# Mutating a minibinder against 4-oxalocrotonate tautomerase

This site on 4-oxalocrotonate tautomerase from Pseudomonadota posed a mixed chemical problem: two neighboring tryptophans and a proline-containing loop lay among lysines, arginines and aspartates. A binder had to cover the nonpolar surface while accommodating the charges around it.

Target sequence: MPMIELSFSAGALPEPNLKALLHRATKVLMWWEKIPDTEAARHVAWTFAQEFPEGRLNIGGMGPGKPRYRYTVSTIEGLMDDRAKQGVMRDLVRITLEAEGVPHDHENAARVWCLFNDVPRSNWGIGGVPFAPSGYLSCLSEIQTGADKPVR

Starting 69-residue binder: SRTALELAIEIAKKFGVEFDEEELKKMSALELIKFLVKNDVPYGMGDEELTDKYMKVAGKEYLEELAAQ

Predicted complex (target, then binder):
């Protein structure tokens, strides 16, 4: 269950490119978390984007430079090992630079940062309830088997 | 049309992942995804359409496997 927060420089991406980037970022996280692409799985994969205008994002305490991108990925502790996290890091850089329309070189890649929060299951509240192993399996089972689809 | 197994084999070949087809045939949909991720297959791997198709088919087979339990 990934939660992805993208904070980035305002005006860095045309709106269609941003929309496509958020879609692709969701797919990247589902891939590396090993989540099969079902309707239920998509409902628990959330991606947020927030733009920061001039004066709200400083580089080295100065005014605007080239665009900056920070991904903060929260995931249930244990779902991704270090190899999976490194896969996410590489894939997010790739798709971000593609969305900006610039070459994938060291200088451009360094403008994209990715941080991970491994959240203990008990610290992840869903609908006002701490996520527990049995609650997690039950929730995913209902969503992924279509149990939350209208039947009656 | 294409099963998750057939698509996983195509992805493994395209990315140069060593595999034993008889071992893959025994895997569930989740085990196939785990196999590709454990071998560091990136999302898209130069063919995003193939990757997206695989994940959708794997999702369908995963639901079918759950329903058969």
């Amino acid at each position: 269950m990934p939660m992805i927060e993208l904070s980035f420089s305002a005006g860095a991406l045309p709106e269609p490119n941003l929309k496509a980037l958020l879609h692709r970022a969701t797919k990247v996280l589902m891939w590396w978390e090993k989540i099969p692409d079902t309707e239920a799985a998509r409902h628990v994969a959330w991606t947020f984007a927030q733009e920061f205008p001039e004066g709200r994002l400083n580089i080295g305490g100065m005014g605007p430079g080239k665009p900056r991108y920070r991904y903060t990925v929260s995931t249930i502790e244990g779902l991704m090992d270090d190899r999976a996290k490194q896969g996410v890091m590489r894939d997010l850089v790739r798709i971000t630079l593609e969305a900006e329309g610039v070459p994938h070189d060291h200088e451009n890649a360094a403008r994209v940062w990715c941080l991970f929060n491994d959240v203990p299951r008990s610290n992840w509240g869903i609908g006002g309830v701490p996520f527990a192993p049995s609650g997690y399996l039950s929730c995913l089972s209902e969503i992924q088997t279509g149990a939350d689809k209208p039947v009656r | 049309s294409r099963t998750a197994l057939e698509l996983a084999i195509e992805i493994a070949k395209k990315f140069g992942v060593e595999f034993d087809e008889e071992e893959l045939k025994k895997m569930s949909a989740l085990e196939l995804i785990k196999f590709l991720v454990k071998n560091d297959v990136p999302y898209g791997m130069g063919d995003e359409e193939l990757t997206d198709k695989y994940m959708k088919v794997a999702g369908k087979e995963y639901l079918e496997e759950l329903a058969a339990q």

All structures and outcomes here were computed, and none was measured. Each trial mutated the best binder so far, called the template, and was compared with it.

## Trial 1: K34E and K60E

Binder Lys34, in helix 3, lay against the target's own Lys34, while Lys60 in helix 4 had no steady contact. The pair was predicted to be beneficial and became the template. Glu34 kept the packing, Glu60 stayed off the interface, and binder Tyr62 gained target Leu137. Relief of lysine–lysine repulsion may have helped, although neither mutation was tested alone.

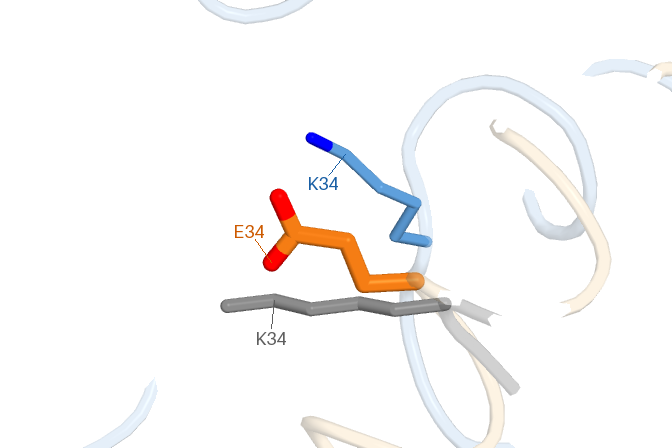
K34E beside target Lys34, with the old side chain gray, the new one orange and target residues blue. Dashes in these pictures mark polar contacts in a single prediction; the text follows the consensus of the predictions, so the two can differ.

## Trial 2: P42L and E48Q

The binder's loop residue Pro42 grazed target Trp31, Trp32 and Asp91, and Glu48 in helix 4 formed a salt bridge with target Arg24. The calculation strongly disfavored the pair. No reliable binding mode emerged. Losing the salt bridge or proline's backbone restraint could have been responsible.

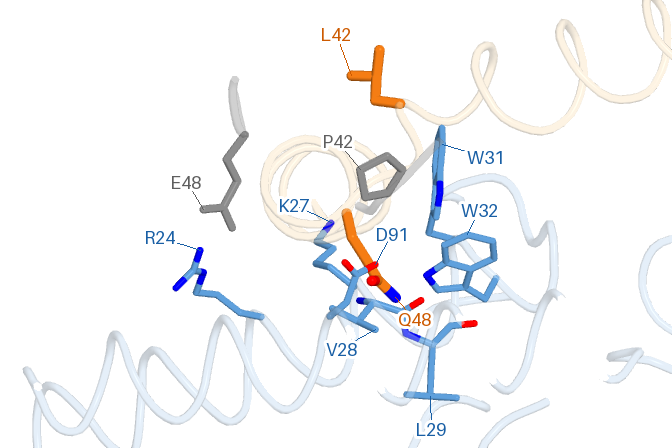
E48Q and P42L laid onto the template's pose, near target Arg24, Trp31, Trp32 and Asp91.

## Trial 3: L63R

Leu63, in the binder's helix 4, packed against target Thr38. Arginine there was far inferior by the score. It still reached Thr38, while binder Met55 gained target Pro36 and binder Lys56 lost target Asp37. A long, charged side chain probably suited this small packing contact poorly.

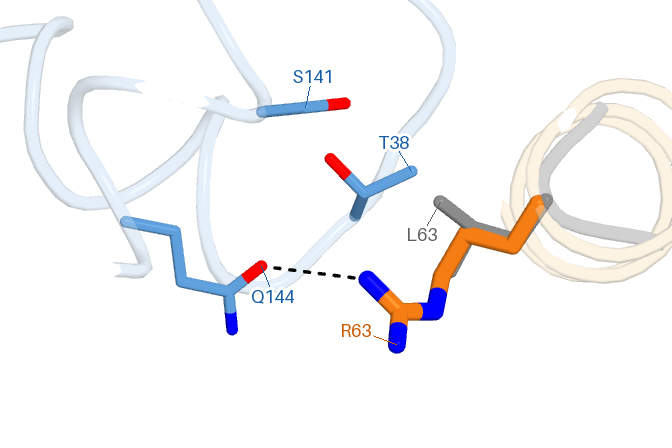
L63R with target Thr38, Ser141 and Gln144.

## Trial 4: P42K and A68M

Binder Pro42 lightly touched the target's tryptophans and Asp91; Ala68, near the C-terminus, had no lasting contact. Together the mutations were predicted to be strongly deleterious. Lys42 packed against target Trp32 and Arg90, and Met68 found no partner. Binder Asp40 gained a salt bridge to Arg90, but Met45 and Lys56 lost their contacts. Lysine's uncompensated charge near Arg90 may have contributed.

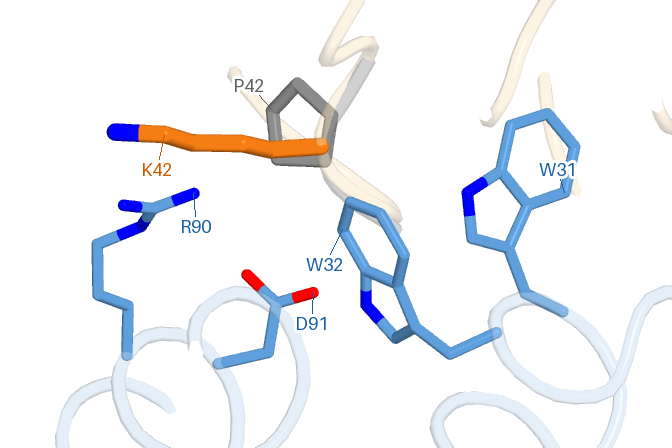
P42K with target Trp31, Trp32, Arg90 and Asp91.

## Trial 5: K13E

Lys13, in the binder's helix 1, made no steady target contact. The charge reversal was disfavored by the calculation. Glu13 also stayed clear of the target, so the contacts did not explain the result.

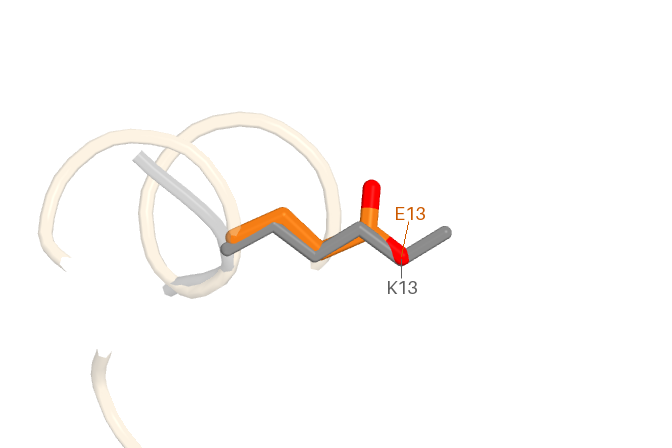
K13E, with no target residue close enough to draw.

## Trial 6: V37I and A67G

Binder Val37, in helix 3, sat against target Trp31, Trp32 and Lys34, whereas Ala67 was off the interface. This variant was inferior by the score. Ile37 kept all three partners and Gly67 had none. The extra methyl may have crowded the tryptophans, or glycine may have loosened the end of helix 4.

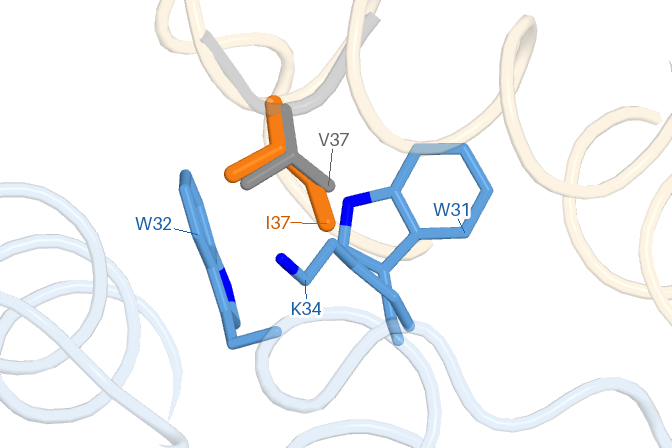
V37I with target Trp31, Trp32 and Lys34.

## Trial 7: F15N

Phe15, in the binder's helix 1, had no persistent target contact. The calculation favored asparagine, and this variant became the template. Asn15 made no contact either, leaving the gain unexplained by the interface.

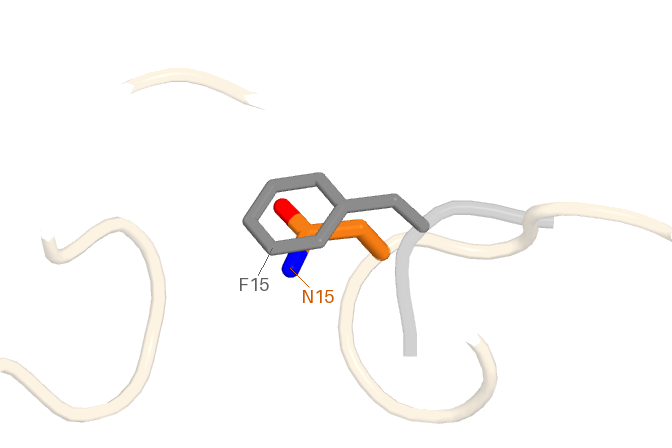
F15N, with no target residue within drawing distance.

## Trial 8: E34D and Y62K

Binder Glu34 rested on target Lys34, and Tyr62 in helix 4 covered target Pro36 and Leu137. The combination was predicted to be neutral and was not kept. Asp34 formed a salt bridge with Lys34, as did binder Asp40 with target Arg90. Lys62 left the interface, and binder Ile33 and Tyr54 lost packing on Pro36 and Trp31, respectively. Ionic gains may have offset nonpolar losses.

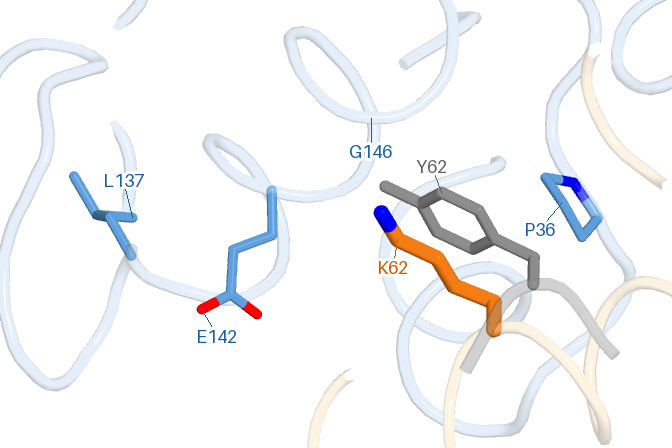
Y62K with target Pro36, Leu137 and Glu142.

## Trial 9: P42R

Arginine alone replaced binder Pro42, which skimmed target Trp31, Trp32 and Asp91. The variant was level with the template by the score and was not retained. Arg42 packed on Trp32, formed a salt bridge with Asp91 and hydrogen-bonded to the target's Arg90 backbone, but also approached target Arg94. These polar bonds, absent with lysine, may have balanced the repulsion.

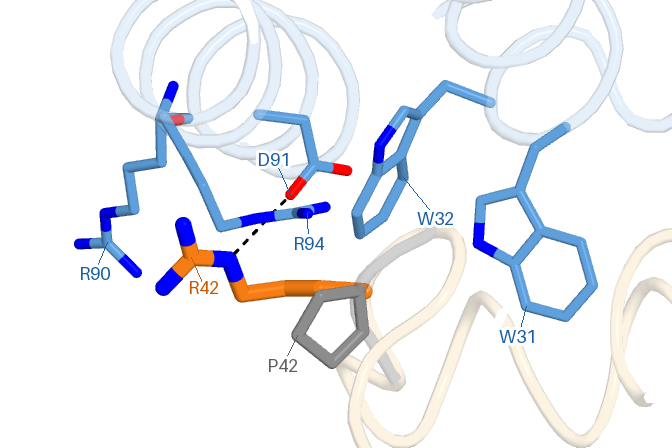
P42R with target Trp32, Arg90, Asp91 and Arg94.

## Trial 10: P42F and K56A

Binder Pro42 made only glancing contacts, while Lys56 in helix 4 leaned on target Asp37. A strongly deleterious effect was predicted for the pair. Phe42 packed against target Trp32, Gly87, Arg90 and Asp91, Ala56 scarcely reached Asp37, and the binder shifted. The bulky ring may have displaced it, though the shortened side chain at 56 could also have mattered.

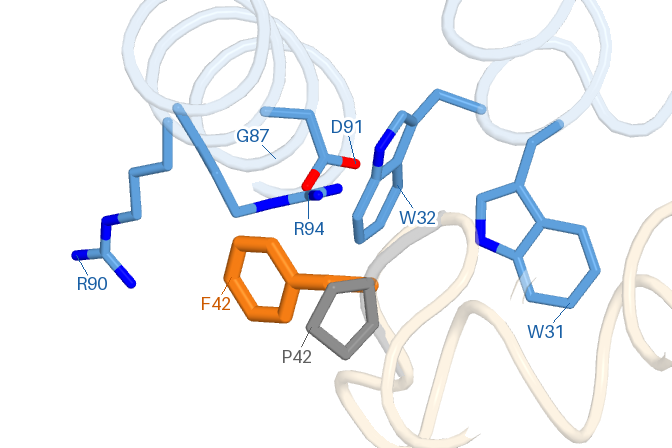
P42F with target Trp32, Gly87, Arg90 and Asp91.

## Trial 11: D40H and D52N

Two binder salt bridges were involved: loop residue Asp40 to target Arg83, and Asp52 in helix 4 to target Lys27. The calculation favored neither variant nor template, so the template stayed. His40 packed on Arg83, Asn52 only brushed Lys27, and two backbone hydrogen bonds disappeared. New packing may have compensated, with binder Met55 reaching target Lys27 and Met30, and binder Leu66 reaching target Ser141.

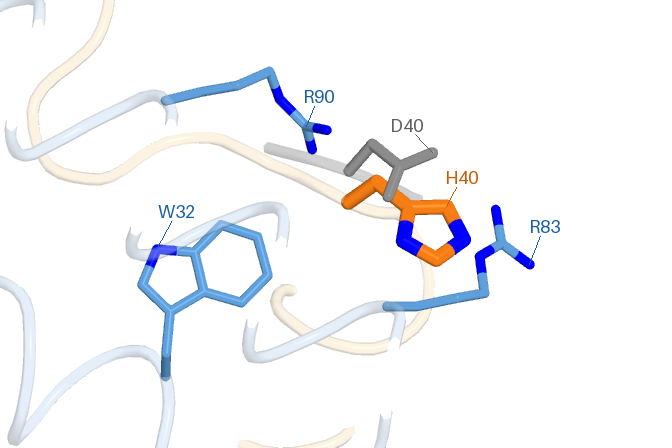
D40H with target Trp32, Arg83 and Arg90.

## Trial 12: L63A

Binder Leu63, resting on target Thr38, was shortened to alanine. The result was inferior by the score. Ala63 had no steady contact, suggesting that leucine's reach was useful at this edge of the site.

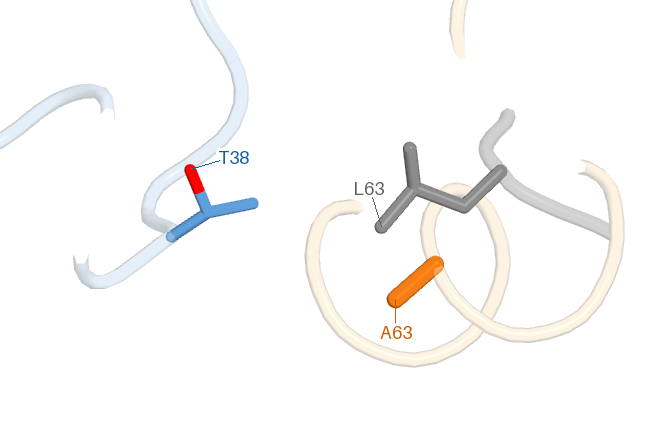
L63A with target Thr38.

## Trial 13: Y43W and M55W

The binder's loop residue Tyr43 packed on target Lys27, Val28 and Trp31, with backbone hydrogen bonds to Asp91 and Arg94. Met55 in helix 4 touched Trp31 and made a backbone-to-backbone hydrogen bond with target Asp37. The double mutation was heavily disfavored by the calculation. Trp43 kept its partners and added target Arg24. Trp55 spread over the target's Met30, Trp31 and Lys34–Asp37, trading the Asp37 hydrogen bond for one to the Ile35 backbone. Despite broader contact, one or both rings were probably too large.

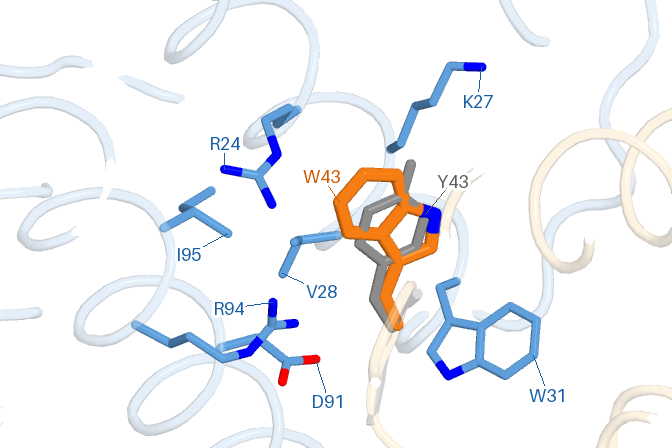
Y43W with target Arg24, Lys27, Val28, Trp31, Asp91 and Arg94.

## Trial 14: V41T

Val41, in the binder's loop, packed against target Trp31 and hydrogen-bonded to it through the backbone. Threonine was predicted to be neutral and was not adopted. Both interactions survived, presumably because threonine has a similar branched shape and the hydrogen bond did not need the side chain.

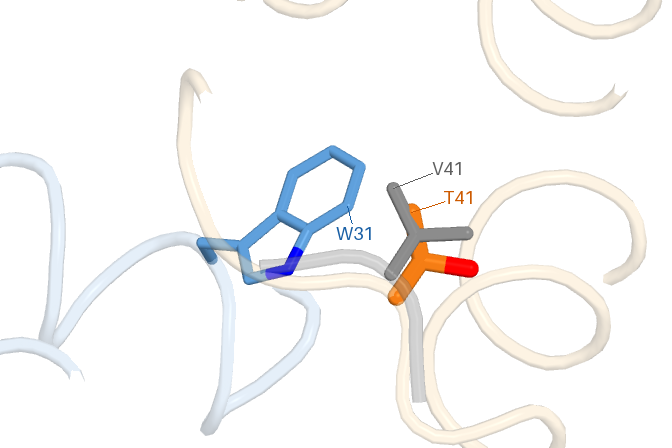
V41T with target Trp31.

## Trial 15: D52S and Y62V

Binder Asp52 paired with target Lys27, and Tyr62 spanned target Pro36 and Leu137. By the score, the variant was far inferior. Ser52 hardly touched Lys27, and Val62 kept only Pro36. Both positions had changed in earlier neutral pairs, so the combined loss of a salt bridge and packing, without enough compensation, was a plausible cause.

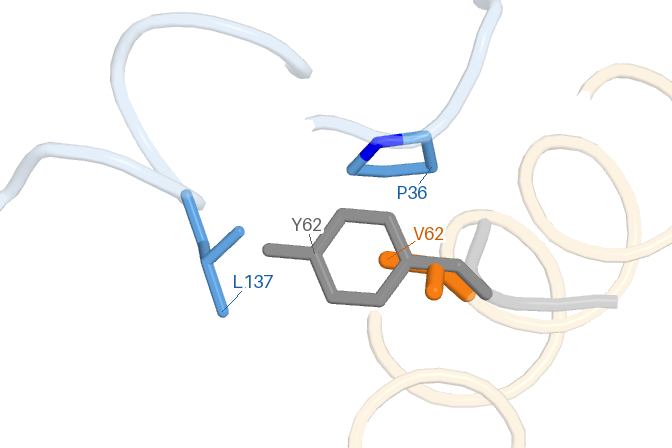
Y62V with target Pro36 and Leu137.

## Trial 16: E48D and L63I

Binder Glu48 both packed and paired with target Arg24, while Leu63 met target Thr38. These conservative mutations were predicted to be deleterious. Asp48 kept the salt bridge but lost the packing, and Ile63 still touched Thr38. Either the shorter acid or isoleucine's poorer fit to a helix could explain the cost.

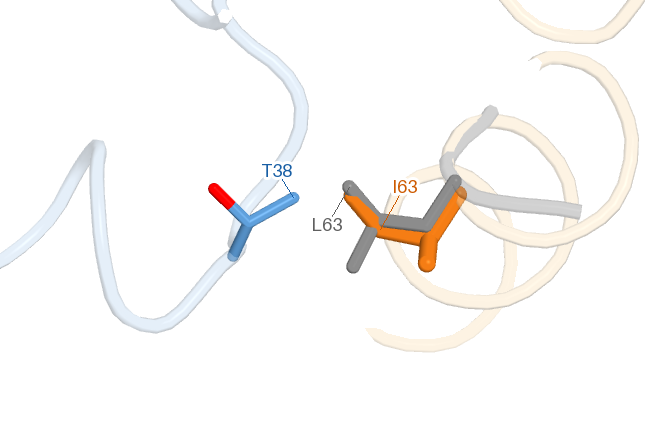
L63I with target Thr38.

## Trial 17: Y54R

Tyr54, in the binder's helix 4, packed against target Trp31. The calculation strongly disfavored arginine. The complex could not be modelled with confidence, perhaps because a positive charge had replaced an aromatic ring in the nonpolar cluster around Trp31.

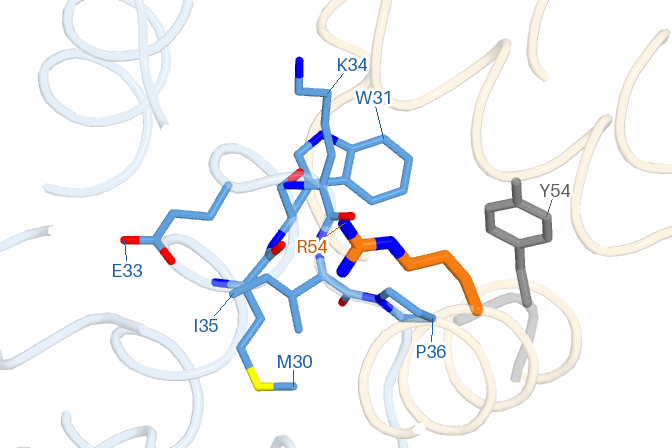
Y54R laid onto the template's pose, near target Met30, Trp31 and Lys34.

## Trial 18: E48Q and G59D

Binder Glu48 formed its salt bridge with target Arg24, and Gly59 in helix 4 just brushed target Pro36, Asp37 and Thr38. The pair was predicted to be severely deleterious. No dependable pose was found, as in the other trial containing E48Q. That implicated the lost charge without isolating it, since Asp59 could also have crowded the target's loop or repelled Asp37.

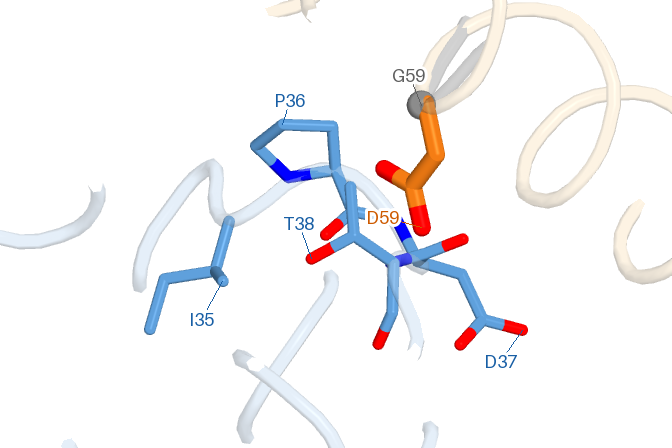
G59D laid onto the template's pose, near target Pro36, Asp37 and Thr38.

## The best design

The template from trial 7, carrying F15N, K34E and K60E, was the best overall. It was far superior to the start by the score, and its interface was predicted with confidence.

Final binder: SRTALELAIEIAKKNGVEFDEEELKKMSALELIEFLVKNDVPYGMGDEELTDKYMKVAGEEYLEELAAQ

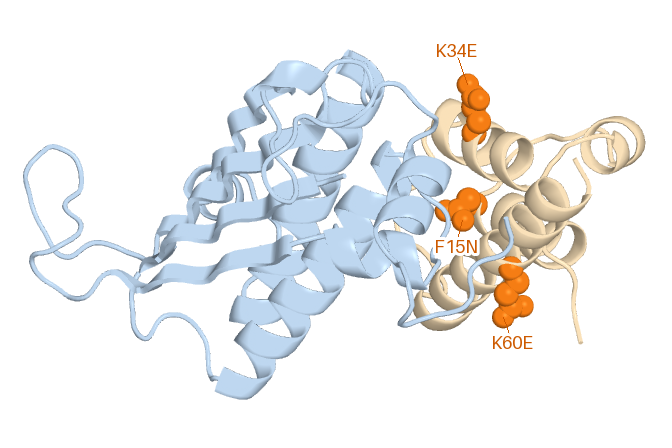
The final complex, with the target pale blue, the binder pale orange and side chains that differ from the start as orange spheres.

## What the predictions favored

The modelled interface centered on target Trp31, surrounded by binder Leu36, Val37, Val41, Tyr43, Thr51, Tyr54 and Met55. The predictions favored keeping this largely nonpolar cluster at its existing size, with an aromatic ring at 54, although threonine was tolerated at 41. Along the target's loop, binder Leu30, Ile33 and Tyr62 covered Pro36, and leucine was the best residue tried against Thr38, at position 63.

Around the rim, the favored design placed binder acids opposite target bases: Glu34 by Lys34, Glu48 by Arg24, Asp40 by Arg83 and Asp52 by Lys27. The last two were replaceable in a variant that gained packing elsewhere. At 42, only arginine matched proline.

The calculations argued against arginine at 54 or 63 and alanine at 63. Less directly, from paired mutations, they argued against neutralizing Glu48, putting tryptophans at 43 and 55, or placing an acid at 59. More contacts alone did not ensure better predicted binding.